# Side-chain replacements in a minibinder against ribosomal protein uS8

The target was the bacterial small ribosomal subunit protein uS8.

Target sequence: MMDPIADMLTRIRNAAMAKKKEVLVPYSRIKFEIAKILEKERYVASVGISEEGAKMLILGLKYTDSKSVISSIKRISTVGRRMYIKYGDIKPVLNGFGIMIISTSSGIMTGREAKRAKMGGEVLCEIY

Starting binder sequence: GPAEDEREARRLQEEFVEAFRRGDPRRMAEVAARLFKLFLRVGIRAAGLSEDDSDKEYAEAMADRFLRMLEAEIEDARQ

All structures were computer models, and every effect on binding was predicted from them rather than measured.

1. It seemed that Ala72→Gly, when placed in the starting design, was unfavorable to predicted binding. Ala72, in the binder's third helix, had rested against target Arg112, and with glycine there the binder could not be placed reliably on the target. Glycine removes the methyl group and makes a helix more flexible, so either effect may have contributed. The starting design remained the running best.

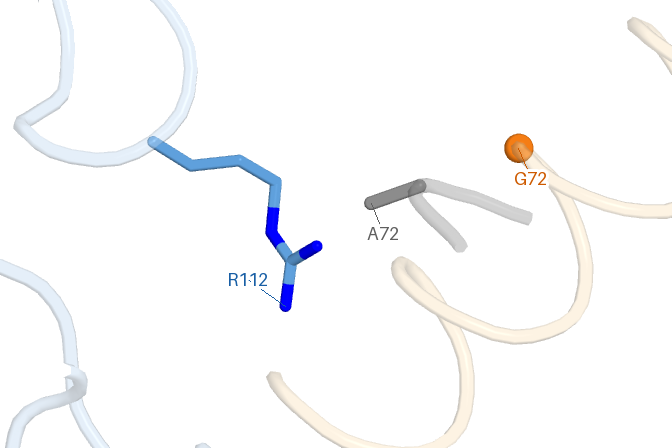
Ala72→Gly laid onto the earlier design's pose, with the old residue in gray, the new one in orange and target Arg112 in blue. The close-ups each come from a single predicted structure, whose polar contacts are dashed; the discussion ignores those that don't recur across predictions.

2. Taken alone, the Ala47→Tyr mutant was predicted to bind the target less tightly than the running best. Ala47, in the binder's second helix, had only grazed Ser71 on a target strand. The tyrosine mutant had no dependable bound structure, so its contacts were unknown, although a large, rigid ring may have been hard to accommodate there. Alanine was kept.

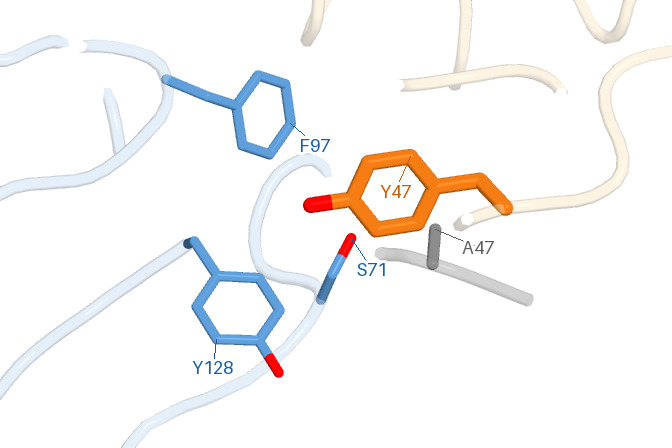
Ala47→Tyr superimposed on the earlier design's pose, beside target Ser71, Phe97 and Tyr128.

3. The Arg65→Gln mutant was expected to lose a great deal of affinity for the target. From the binder's third helix, Arg65 had lain against target Arg42, Tyr43 and Phe97, forming hydrogen bonds to Tyr43 and to the backbone of Phe97. No convincing complex emerged with glutamine. Being shorter and lacking arginine's broad array of hydrogen-bond donors, it probably could not link these two target loops. Arg65 stayed.

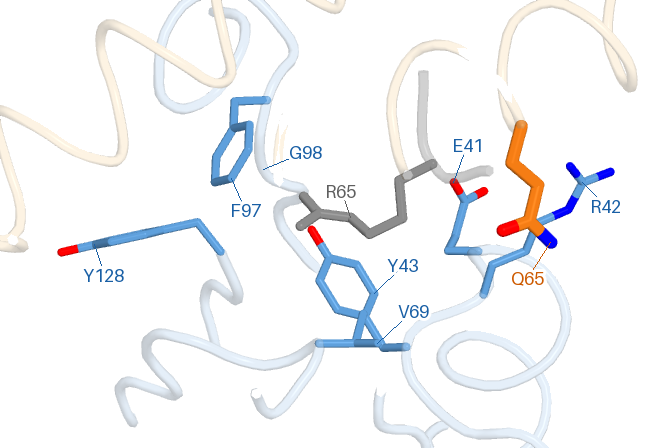
Arg65→Gln overlaid on the earlier design's pose, among target residues including Arg42, Tyr43, Val69 and Phe97.

4. The computed verdict on Met69→Phe was a probable gain in affinity. Met69, in the binder's third helix, had scarcely reached target Gly96, whereas phenylalanine sat against it. Glycine leaves the backbone of a loop exposed, which plausibly offered a good surface for a flat ring. Binder Arg65 also gained a hydrogen bond to the backbone of target Val69. This mutant became the running best.

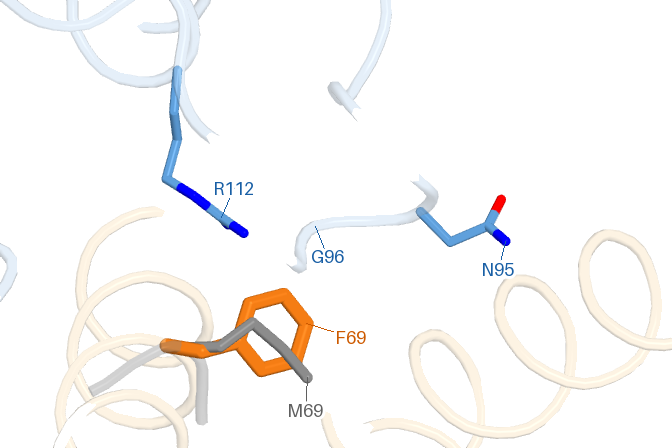
Met69→Phe with target Asn95, Gly96 and Arg112.

5. Modeling suggested that, upon Gly43→Met, the binder lost much of its affinity for the target. Gly43, in the binder's second helix, had made only glancing contact with target Phe97, and the mutant settled into no trustworthy binding arrangement. A long side chain may have lacked room as this version of the binder sat on the target, but there were no new contacts to confirm that. The running best was unchanged.

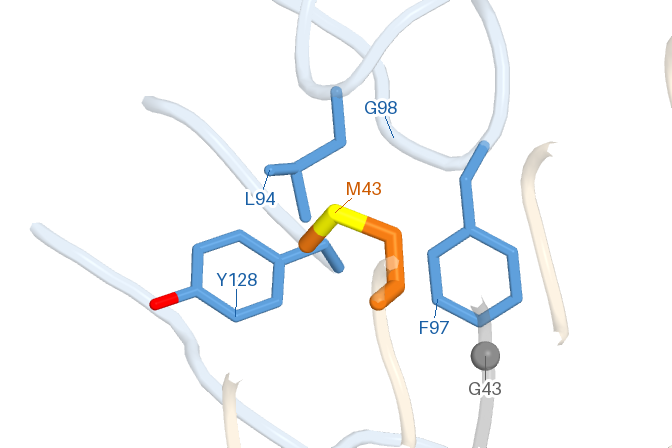
Gly43→Met laid onto the earlier design's pose, near target Leu94, Phe97, Gly98 and Tyr128.

6. Glu6→Val likely made the binder, by prediction, a far looser one than the running best. Glu6, in the binder's first helix, had merely brushed target Asn95, and the valine mutant could not be positioned with confidence. So faint a contact did not explain so large a loss. Valine removes a charge and suits helices less well, either of which might have mattered. Glu6 was retained.

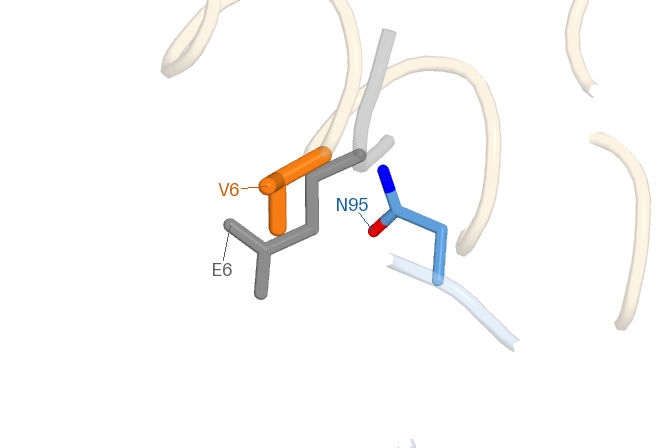
Glu6→Val next to target Asn95.

7. It seemed that Phe69→Ser, when placed in the running best, was strongly unfavorable to predicted binding. The replacement removed the third-helix ring that had covered target Gly96, and no reliable complex remained. Since phenylalanine had outranked both methionine and the small, polar serine, this position appeared to reward a broad nonpolar surface. Phe69 was carried forward.

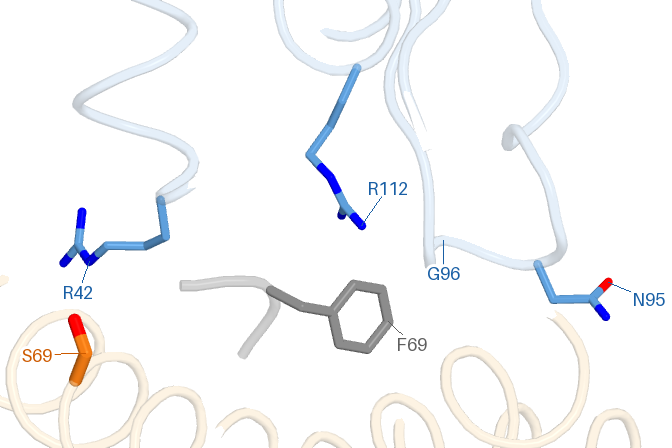
Phe69→Ser superimposed on the earlier design's pose, with target Arg42, Asn95, Gly96 and Arg112.

8. Taken alone, the Asp64→Pro mutant was predicted to bind more tightly than the running best. Asp64, in the binder's third helix, had formed salt bridges with target Arg42 and Lys62. Proline gave up both but stayed against Arg42. Elsewhere, binder Leu38 met target Phe97, the backbone of binder Glu57 gained a hydrogen bond to target Thr64, and binder Met62 moved from target Phe97 to Val69. Binder Arg65 and Arg68 lost their packing against target Phe97 and Arg42, respectively. Proline usually disturbs a helix, and these scattered changes suggested that here it helped by reseating the binder. The mutant became the running best, with both Pro64 and Phe69.

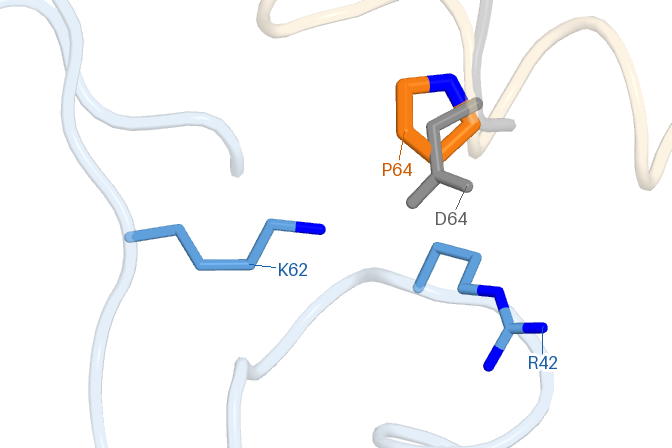
Asp64→Pro beside target Arg42 and Lys62.

9. The Gly43→Met mutant, now made with Pro64 present, was expected to gain a great deal of affinity. In this background, binder Gly43 had lightly touched target Ser71, while methionine reached from the second helix to target Leu94 and Tyr128. Its flexible, nonpolar chain seemed well matched to that aliphatic and aromatic pair. The same replacement had fared very badly in the fifth mutant, which differed only in having Asp64, so the shift that accompanied proline may have made room for it. Met43 joined the running best.

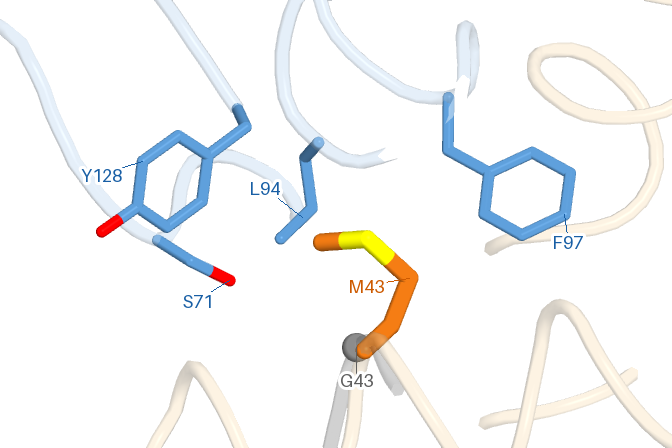
Gly43→Met with target Ser71, Leu94, Phe97 and Tyr128.

10. The computed verdict on Met43→Leu was probably a large loss in affinity. Methionine had spanned target Leu94 and Tyr128 from the binder's second helix, but leucine yielded no credible bound arrangement. Both side chains are nonpolar, so shape was the likelier cause: leucine is branched and has less reach than the slender methionine. Met43 stayed.

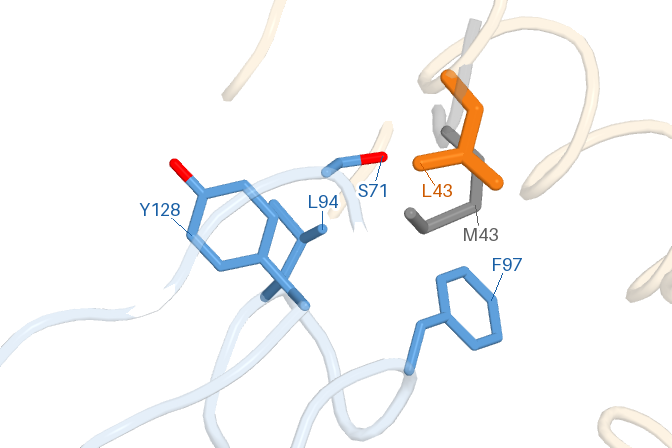
Met43→Leu overlaid on the earlier design's pose, near target Ser71, Leu94, Phe97 and Tyr128.

11. Modeling suggested that, upon Met43→His, the binder lost affinity for the target. At this second-helix position, histidine kept the contact with target Leu94 but exchanged Tyr128 for Phe97. Binder Glu6 also came against target Asn95, and binder Ala9 and Leu35 against target Phe97, yet these additions did not compensate. A rigid, polar ring was presumably a poorer match for the surface that methionine had covered. The replacement was dropped.

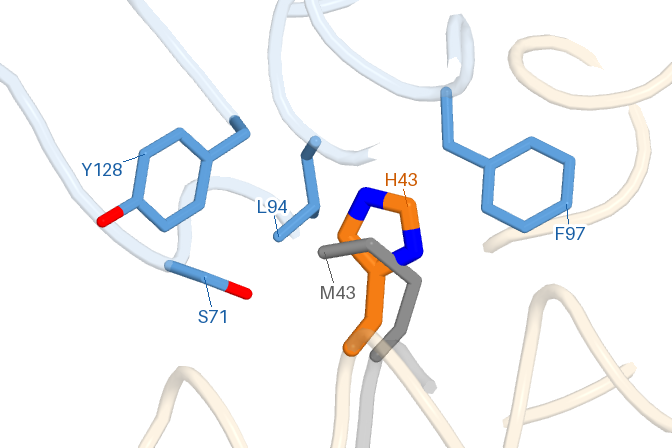
Met43→His among target Ser71, Leu94, Phe97 and Tyr128.

12. Arg68→Lys likely made the binder neither tighter nor looser than the running best, according to the prediction. Arg68, in the binder's third helix, had touched target Lys40, a like charge, and formed a salt bridge with target Glu41. Lysine lay against both and added target Arg42, but lacked the bridge. Binder Glu75 meanwhile traded its salt bridge with target Arg116 for simple packing. Those two bridges thus appeared dispensable, or were offset by the new contacts. Arg68 was kept.

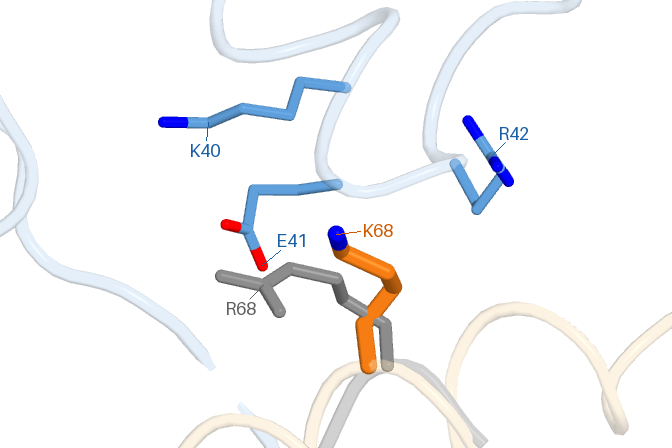
Arg68→Lys with target Lys40, Glu41 and Arg42.

13. It seemed that Ala47→Leu, when placed in the running best, was inconsequential for predicted binding. From the binder's second helix, leucine made fuller contact with target Ser71 than alanine had. Binder Ala9 and Leu35 also met target Phe97, and binder Gln13 met target Asn95. Covering a polar serine with a nonpolar group may have offered little, although the contacts did not explain why the other additions brought no benefit. Ala47 remained.

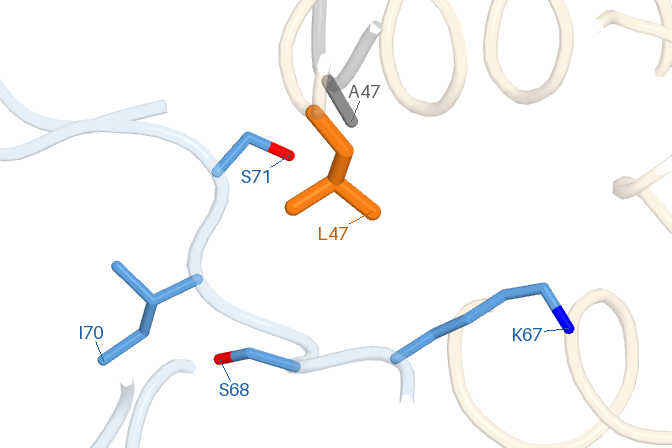
Ala47→Leu beside target Lys67, Ser68, Ile70 and Ser71.

14. Taken alone, the Lys56→Arg mutant was predicted to bind far less tightly than the running best. Lys56, in the binder's third helix, had made no lasting contact with the target, and arginine preserved its charge. Even so, the mutant's placement on the target was uncertain. The contacts offered no explanation for this result, and Lys56 was retained.

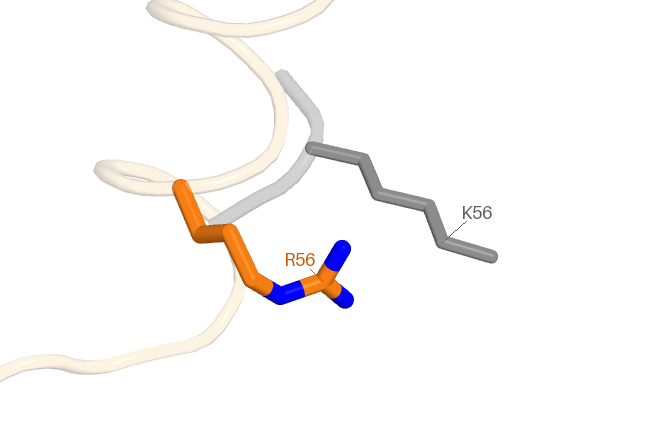
Lys56→Arg laid onto the earlier design's pose, with no target residue close enough to be drawn.

15. The Leu49→Gln mutant was expected to keep roughly the affinity of the running best. Leu49, in a binder loop, had leaned on target Lys67, and glutamine did the same. The backbone of binder Asp53 also gained a hydrogen bond to that lysine. With its nonpolar stem and charged tip, lysine can accommodate either kind of neighbor, which may account for the tolerance. The replacement was not carried forward.

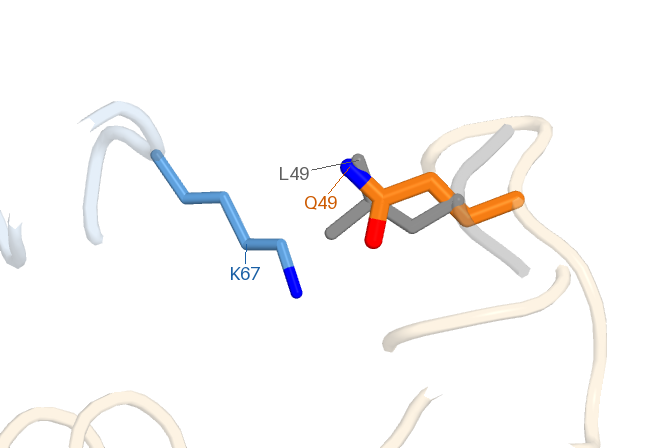
Leu49→Gln next to target Lys67.

16. The computed verdict on Phe39→Ile was probably a severe loss in affinity. Phe39, in the binder's second helix, had packed against target Phe97, and with isoleucine no well-defined complex was found. The smaller, branched side chain presumably could not reproduce the contact between two aromatic rings. Phe39 was kept.

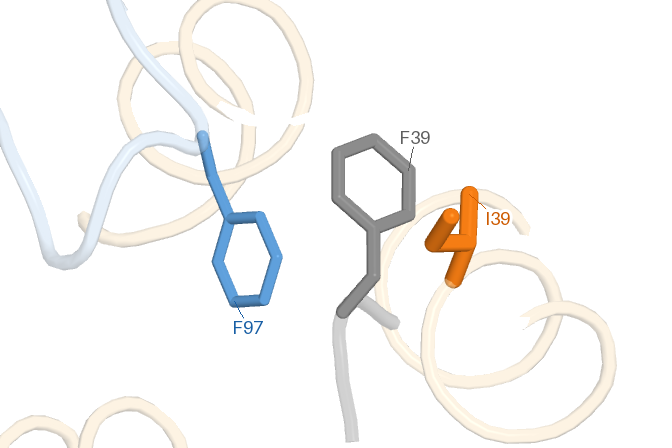
Phe39→Ile superimposed on the earlier design's pose, with target Phe97.

The best design overall was the ninth mutant, Gly43→Met/Asp64→Pro/Met69→Phe. It ranked far above the starting design in predicted binding, and its interface was modeled with confidence.

Final binder sequence: GPAEDEREARRLQEEFVEAFRRGDPRRMAEVAARLFKLFLRVMIRAAGLSEDDSDKEYAEAMAPRFLRFLEAEIEDARQ

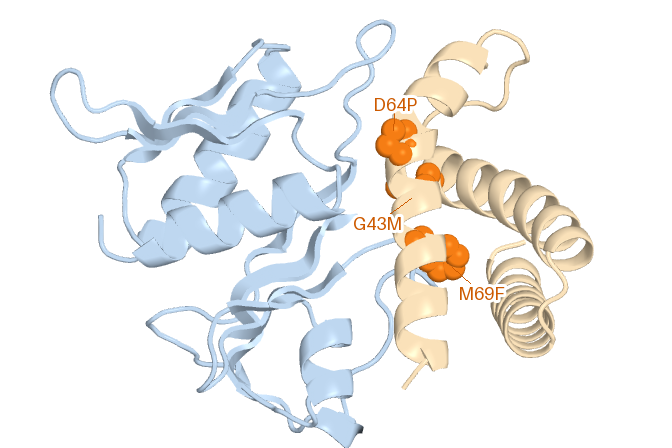
The whole final complex, with the target in pale blue, the binder in pale orange and the side chains from Gly43→Met/Asp64→Pro/Met69→Phe as orange spheres.

The predictions favored a binder that covered the target's Leu94 to Phe97 loop and nearby Tyr128 with nonpolar side chains of suitable shape. On the binder, that meant aromatic rings at positions 39 and 69 and a long, unbranched methionine at 43, supported by Val42 and Ala46. Methionine helped only once proline occupied position 64, so the two belonged together.

Among polar residues, the predictions favored arginine at binder position 65, hydrogen-bonded to target Tyr43 and to the backbones of target Val69 and Phe97. Binder Glu73, Glu75 and Asp76 supplied acidic partners for target Arg112 and Arg116, though none of the three was varied. The binder tolerated leucine at 47, glutamine at 49 and lysine at 68 without a predicted gain.

The binder replacements to avoid, by these predictions, were isoleucine at 39, leucine or histidine at 43, tyrosine at 47, glutamine at 65, serine at 69 and glycine at 72, along with valine at 6 and arginine at 56 for reasons the contacts left unclear. Extra contacts alone did not ensure a gain. The modeled target preferred well-fitted nonpolar packing around Leu94, Gly96, Phe97 and Tyr128, with the binder's Arg65 anchored alongside.